Designing a minibinder against Csm2

The starting design is a helical minibinder of 75 residues that lays its second and third helices against the bacterial CRISPR system Cms protein Csm2. All structures and outcomes here are computed, and none has been measured.

Target sequence: MKLTEENYVKTAENVIKKLIQEIEQKKSRIGLVTTSKIRNLLAMTAEIYNDVINSTDERLSQEVIGRINYLKVRVVYEAGREPSVKNFVVGAELLDCLDDIKGSRKQFLLFSRYMEALVAYRKFYGQKDE

Starting binder: SKEELRKLLKELKEAAKKVVREYFDEGEAEDYLDMVDDMAEDIEEMIEEDDDGDDGDDMLIFFAMFLKLLVELAQ

Backbone model:
Amino acid sequence: MKLTEENYVKTAENVIKKLIQEIEQKKSRIGLVTTSKIRNLLAMTAEIYNDVINSTDERLSQEVIGRINYLKVRVVYEAGREPSVKNFVVGAELLDCLDDIKGSRKQFLLFSRYMEALVAYRKFYGQKDE
Amino acid sequence: SKEELRKLLKELKEAAKKVVREYFDEGEAEDYLDMVDDMAEDIEEMIEEDDDGDDGDDMLIFFAMFLKLLVELAQ
């Protein structure tokens, strides 16, 4: 799935709704990922985001691309440690979204906004958020 | 089975540690070794507690993906 200016908000909403629906349908004891854990993933983008927003080049530098590759490592690491995070990462297609950046400044900024929307909808639809 | 998952986890953990020690400088290696240990510990715990049977497989897939990404990062 490729994020666009037109779709990322609705996509984030649908992701959160689907995750909640799947939990209810499967009656799994694995709960919905917390806002705090989504914020941890978003925070990993923040240092990269600050450098990207201060640059005007649409083609990201090799240094920034390397940091995005490290971000992907961290996302997989967090998903491998906790099933609720794994379900979120898979459901939001975060690894595909990260792969779709392909050195594009615009696409990285869209990814960052998508993560913010995911946090917002998690807070909006979730009941037990700590 | 749980026994197969435990064996695969042990093999992946050892492979990941070899990659980290071979390709990363001592300071970076320490951080990555901690991640490997933490991730393996959490997955082992879930294998023991996983009555559904599916989450253990999925978490090992993510551990294998983590190892693959470490190899790519080192190059």
């Amino acid at each position: 799935m490729k994020l666009t200016e037109e779709n990322y908000v609705k996509t984030a909403e649908n992701v959160i709704k689907k995750l909640i629906q799947e939990i209810e349908q499967k009656k799994s004891r694995i709960g919905l990922v917390t806002t705090s854990k989504i914020r941890n993933l978003l925070a990993m983008t923040a240092e990269i985001y600050n450098d990207v927003i201060n640059s005007t080049d649409e083609r990201l530098s090799q240094e920034v691309i390397g940091r995005i590759n490290y971000l992907k490592v961290r996302v997989v690491y967090e998903a491998g440690r906790e099933p609720s995070v794994k379900n979120f990462v898979v459901g939001a297609e975060l690894l595909d979204c990260l792969d779709d950046i392909k050195g594009s400044r615009k696409q990285f900024l869209l990814f960052s906004r998508y993560m913010e929307a995911l946090v917002a909808y998690r807070k909006f639809y979730g009941q037990k958020d700590e | 089975s749980k026994e197969e998952l435990r064996k695969l986890l042990k093999e992946l953990k050892e492979a990941a540690k070899k990659v980290v020690r071979e390709y990363f400088d001592e300071g970076e290696a320490e951080d990555y070794l901690d991640m490997v240990d933490d991730m393996a510990e959490d997955i082992e715990e879930m294998i023991e507690e996983d009555d559904d049977g599916d989450d253990g497989d999925d978490m090992l897939i993510f551990f294998a993906m983590f190892l693959k990404l470490l190899v790519e990062l080192a190059q």

On binder helix 2, M35 and M39 rest against target Y77, while D42 and E49 form salt bridges with target R81 and R29, respectively. On helix 3, F62, M65, F66 and L69 cover a largely nonpolar patch around target V73, V76 and V90. Binder M59 lies across target G80 to P83, and binder D55 and D58 pair with target K86.

Each candidate makes binder edits to the baseline, the best design so far.

Q: What follows from M to V at position 39, I to S at 43 and L to K at 70?

A: The modelled interaction gets much weaker, with no reliable placement. Valine may be too short to replace methionine against target Y77, G80 and R81, while the polar replacements could disturb the binder's own packing.

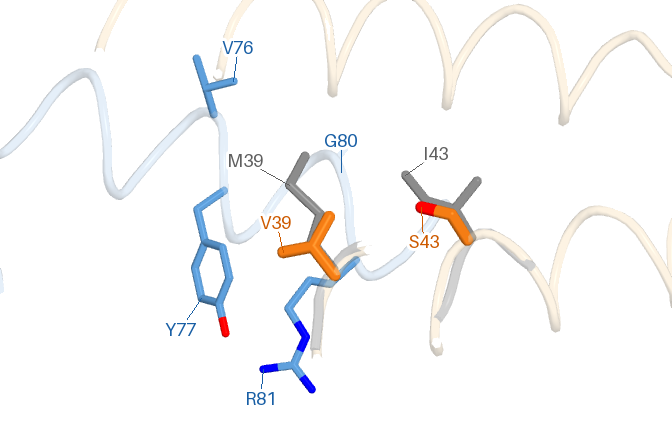
Binder M to V at 39 and I to S at 43, overlaid on the earlier pose, appear with old side chains gray, new ones orange and target Y77, G80 and R81 blue. Each close-up shows one of several predicted models, with close polar atoms joined by dashes; some don't hold up in repeat predictions, and the text doesn't count them.

Q: How about M to K at position 35, M to Q at 39 and F to M at 62?

A: Predicted binding is far worse, and the pose is uncertain. Polar groups probably suit the ring of target Y77 poorly, though losing binder F62's ring could also matter.

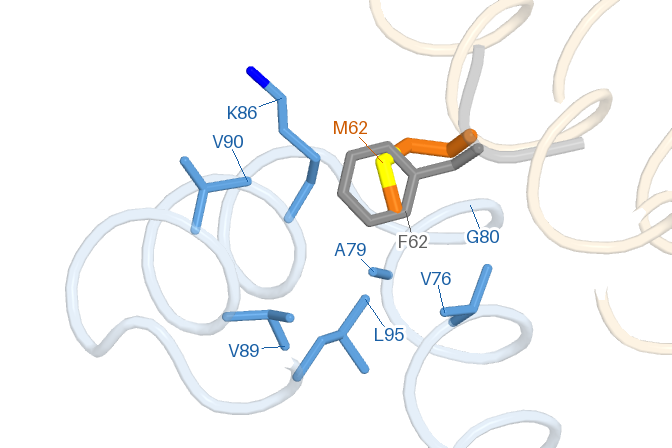
Binder F to M at 62 is shown with target V76, A79 and V90.

Q: What comes of F to M at position 62 with L to W at 69?

A: The pair is predicted to be very damaging. No convincing complex emerges. Tryptophan may be too bulky where leucine meets target K72, V73 and V76, and methionine may fill phenylalanine's space poorly.

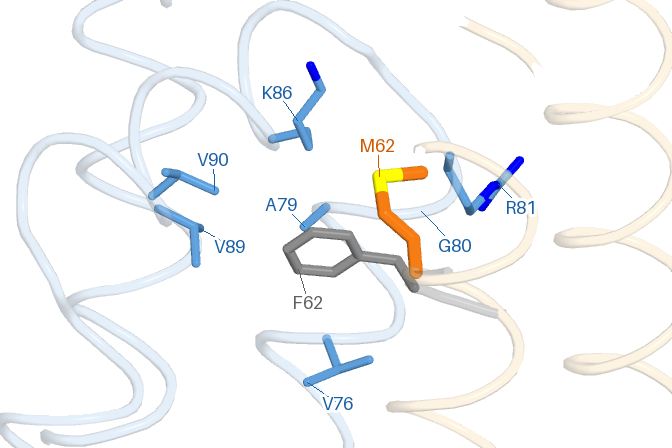
Binder F to M at 62 is overlaid on the earlier pose near target V76 and V90.

Q: How do D to N at positions 38 and 42 and M to K at 59 fare?

A: This candidate is predicted to bind far worse. Binder N38 hydrogen-bonds to target Y77, but neutral N42 loses the salt bridge to target R81. Binder K59 gives up methionine's broad contact, perhaps repelled by target R81 and K86, and binder D55 loses its bridge too.

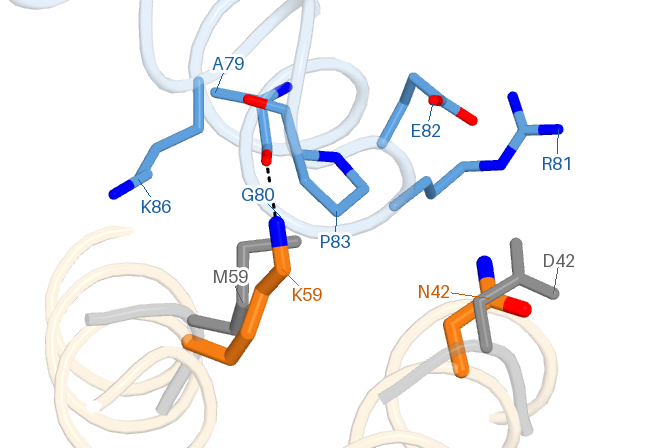
Binder M to K at 59 and D to N at 42 appear with target R81 and K86.

Q: What do E to V at position 49 and D to G at 58 do?

A: The modelled interaction gets stronger, and this becomes the baseline. These positions surrender their salt bridges to target R29 and K86, which suggests those pairings are dispensable. Binder D38 gains a hydrogen bond to target Y77 and binder F62 reaches target V89, so the helices may settle more closely.

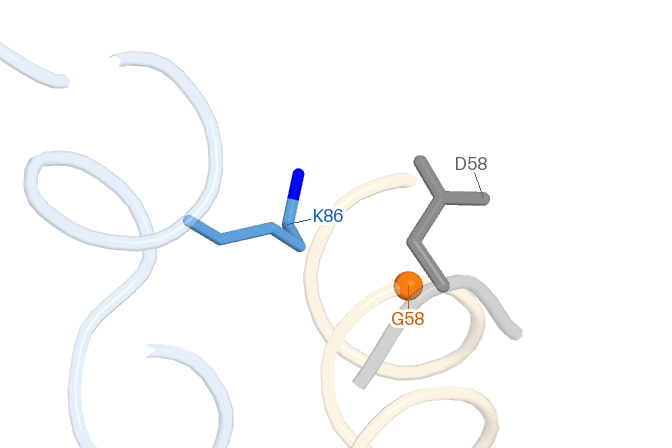
Binder D to G at 58 is shown with target K86.

Q: What about D to L at position 42, I to Y at 61 and L to M at 73?

A: They are predicted to be advantageous, and all three join the baseline. Binder L42 loses the salt bridge but still lies against target R81, plausibly suiting arginine's hydrocarbon stem. Binder Y61 makes no lasting target contact and M73 only grazes target V73, so the contacts leave the gain unexplained.

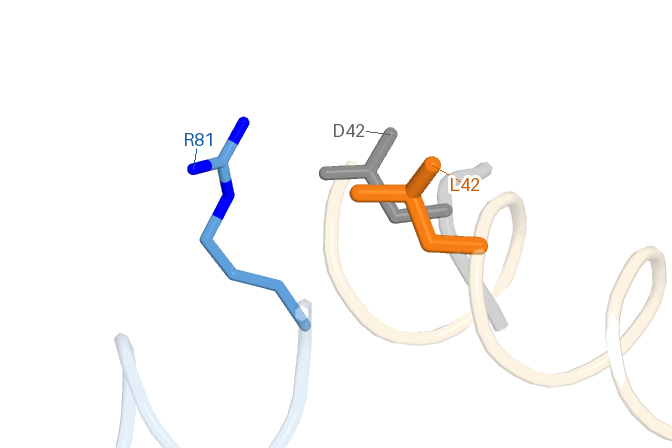
Binder D to L at 42 appears beside target R81.

Q: What follows from K to E at position 2 and M to L at 65?

A: These are predicted to be tolerated, with little change, and the baseline stays. Position 2 is outside the interface. Binder L65 keeps target V76 but releases target L95, which binder F62 picks up, possibly compensating.

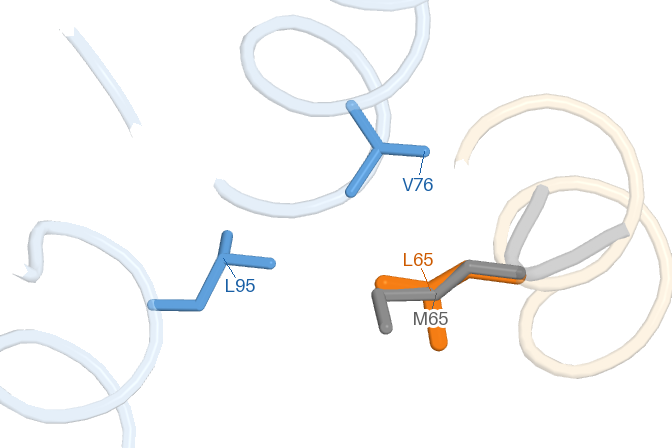
Binder M to L at 65 is drawn with target V76 and L95.

Q: How does M to D at position 39 fare with L to F at 69?

A: Predicted binding falls sharply, leaving no dependable pose. Burying aspartate's charge against target Y77 and G80 is probably costly, and phenylalanine may crowd target V73.

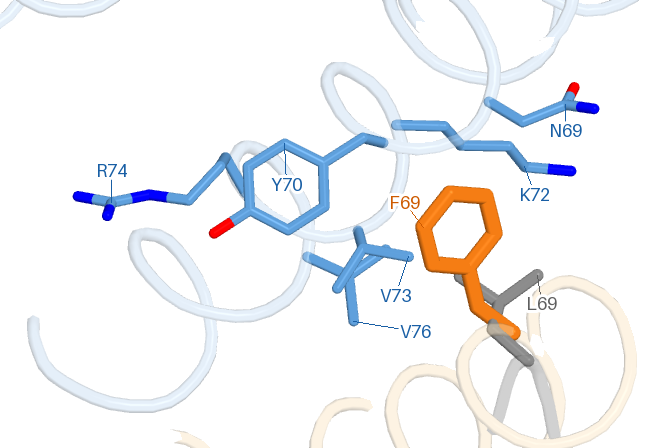
Binder L to F at 69 is overlaid on the earlier pose near target K72, V73 and V76.

Q: What comes of E to L at position 28, Y to F at 32 and F to Y at 62?

A: The modelled interaction gets far weaker. Binder L28 gains target Y70 and binder F32 adds target V73, but binder Y62 loses target V76, V89 and V90. Its hydroxyl may be unwelcome among these valines.

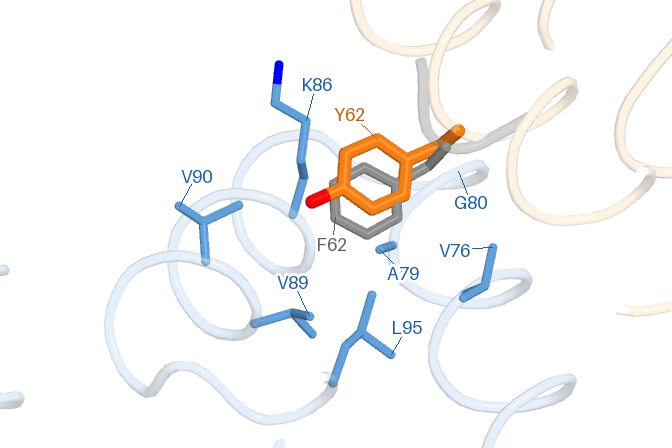
Binder F to Y at 62 appears with target V76, V89 and V90.

Q: How about L to I at position 42, F to Q at 66 and L to A at 69?

A: The set is predicted to be severely damaging, and the binder cannot be placed with confidence. Polar glutamine and small alanine likely strip nonpolar cover from target V73, V76 and Y77.

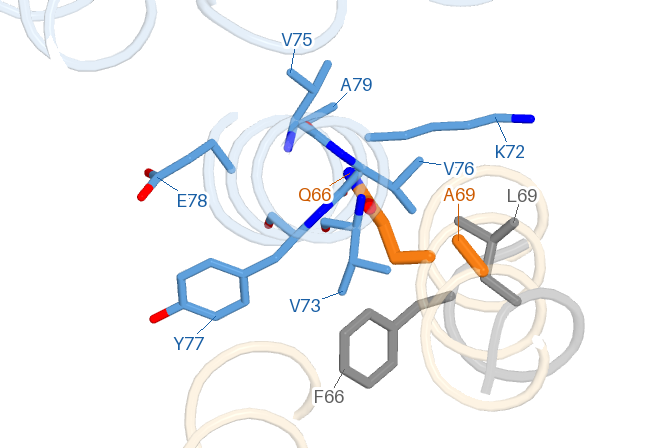
Binder F to Q at 66 and L to A at 69 are overlaid on the earlier pose near target V73 and Y77.

Q: What do E to L at position 28 and E to D at 41 do?

A: Binding is expected to be far worse. Binder L28 again reaches target Y70, binder D41 stays off the interface, and binder M59 loses target K86. The new contact may shift the binder, though these small changes hardly explain so large a drop.

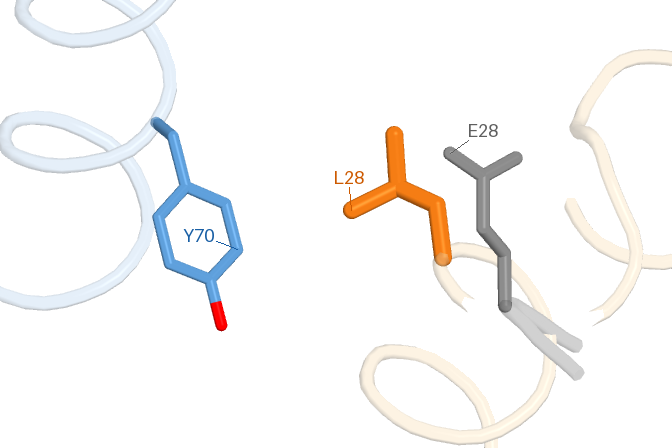
Binder E to L at 28 is shown beside target Y70.

Q: What if E to L at position 28 accompanies F to Y at 62?

A: The modelled interaction weakens greatly. Binder Y62 keeps target V76 but loses V89 and V90. Since binder L28, again on target Y70, also features in a large drop without Y62, tyrosine cannot take sole blame.

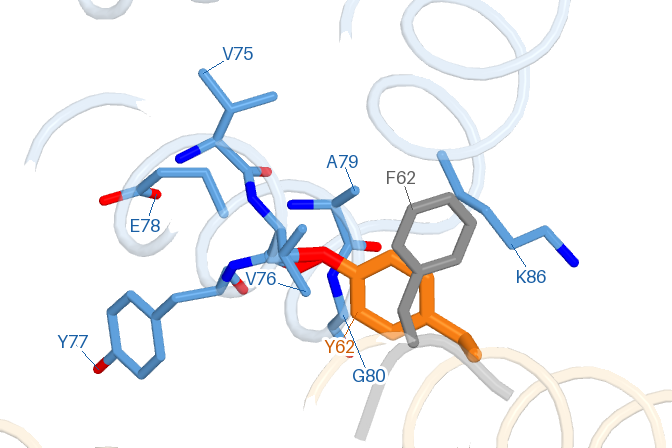
Binder F to Y at 62 is drawn with target V76, A79 and K86.

Q: How do I to Q at position 43, M to N at 59 and F to L at 62 fare?

A: The candidate is predicted to bind much worse, with no trustworthy arrangement. The smaller side chains at 59 and 62 may leave gaps around target P83, K86 and V90.

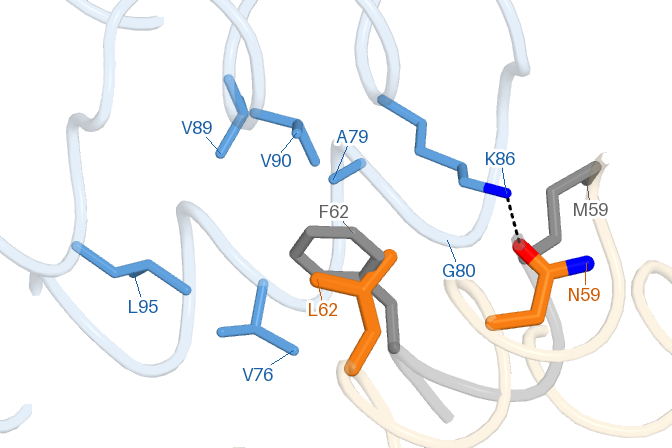
Binder F to L at 62 and M to N at 59 appear with target G80, K86 and V90.

Q: What about M to L at position 35 and M to Y at 39?

A: These edits are predicted to be highly damaging, and the pose is unresolved. Flexible methionines may fit around target Y77 in a way that branched leucine and bulky tyrosine cannot.

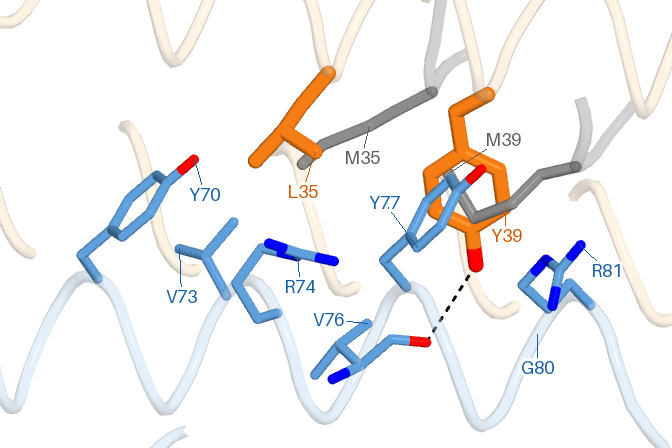
Binder M to L at 35 and M to Y at 39 appear with target R74, Y77 and G80.

Q: What follows from M to Q at position 39 and G to E at 58?

A: Computed binding is far weaker. Binder E58 forms a salt bridge to target K86, but binder D55 loses its own. Binder Q39 keeps target Y77 and loses G80, suggesting that a similar length does not replace methionine's nonpolar character.

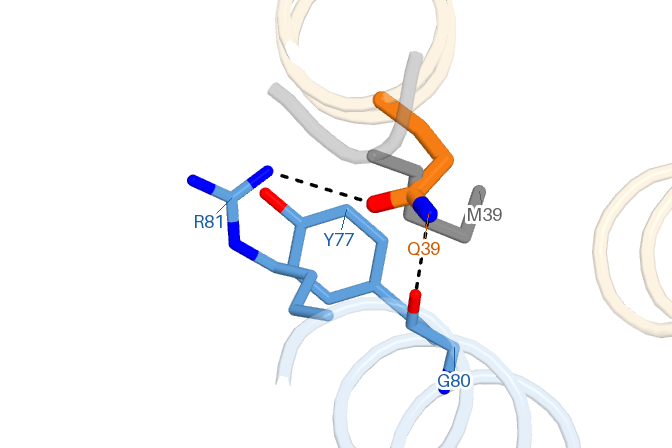
Binder M to Q at 39 is shown with target Y77, G80 and R81.

Q: How does L to I at position 42 fare with D to M at 55?

A: The modelled interaction gets much weaker. Binder I42 still touches target R81, whereas binder M55 keeps target I30 but loses P83 and the bridge to K86. The missing charge is a plausible cause.

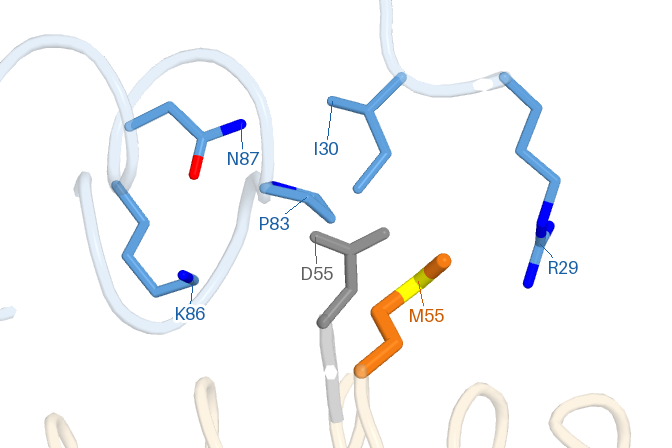
Binder D to M at 55 appears with target I30, P83 and K86.

Q: What comes of M to W at positions 46 and 65?

A: Predicted binding is far worse. Both tryptophans keep the old contacts, and binder W46 adds target R29 and I30. The contacts do not account for the drop, though bulk may strain the fit.

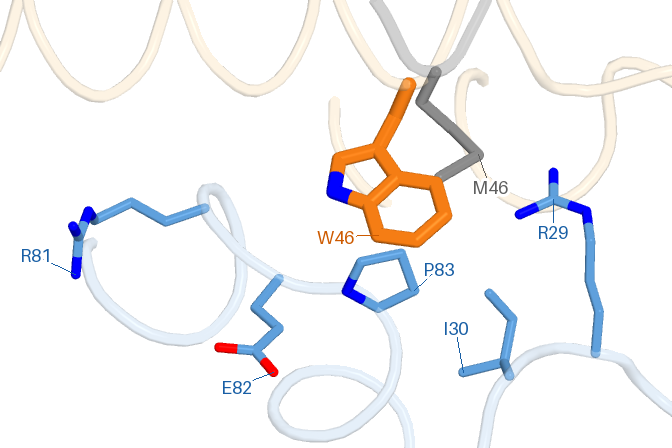
Binder M to W at 46 is drawn with target R29, I30 and P83.

The best design overall is: SKEELRKLLKELKEAAKKVVREYFDEGEAEDYLDMVDDMAELIEEMIEVDDDGDDGDGMLYFFAMFLKLLVEMAQ

It carries E to V at position 49, D to G at 58, D to L at 42, I to Y at 61 and L to M at 73. It is predicted to bind far better than the start, with a confidently modelled interface.

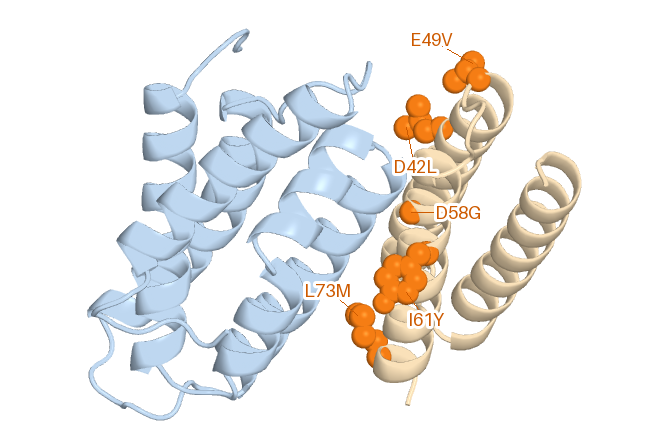
The final complex shows the target pale blue, the binder pale orange and side chains that differ from the start as orange spheres.

The predictions favor a closely fitted nonpolar face, although grouped edits leave individual contributions uncertain. It has flexible methionines at binder positions 35 and 39 against target Y77, and another at 59 across target G80 to K86. Phenylalanines at binder 62 and 66 and leucine at 69 cover the target's valine-rich patch, with methionine or leucine at 65. At the rim, the favored design keeps binder D38 and L42 by target R81 and binder D55 by target K86. The predictions argue against putting polar, shorter or bulkier side chains in the central face, against leucine at binder 28, and against adding contacts or salt bridges for their own sake.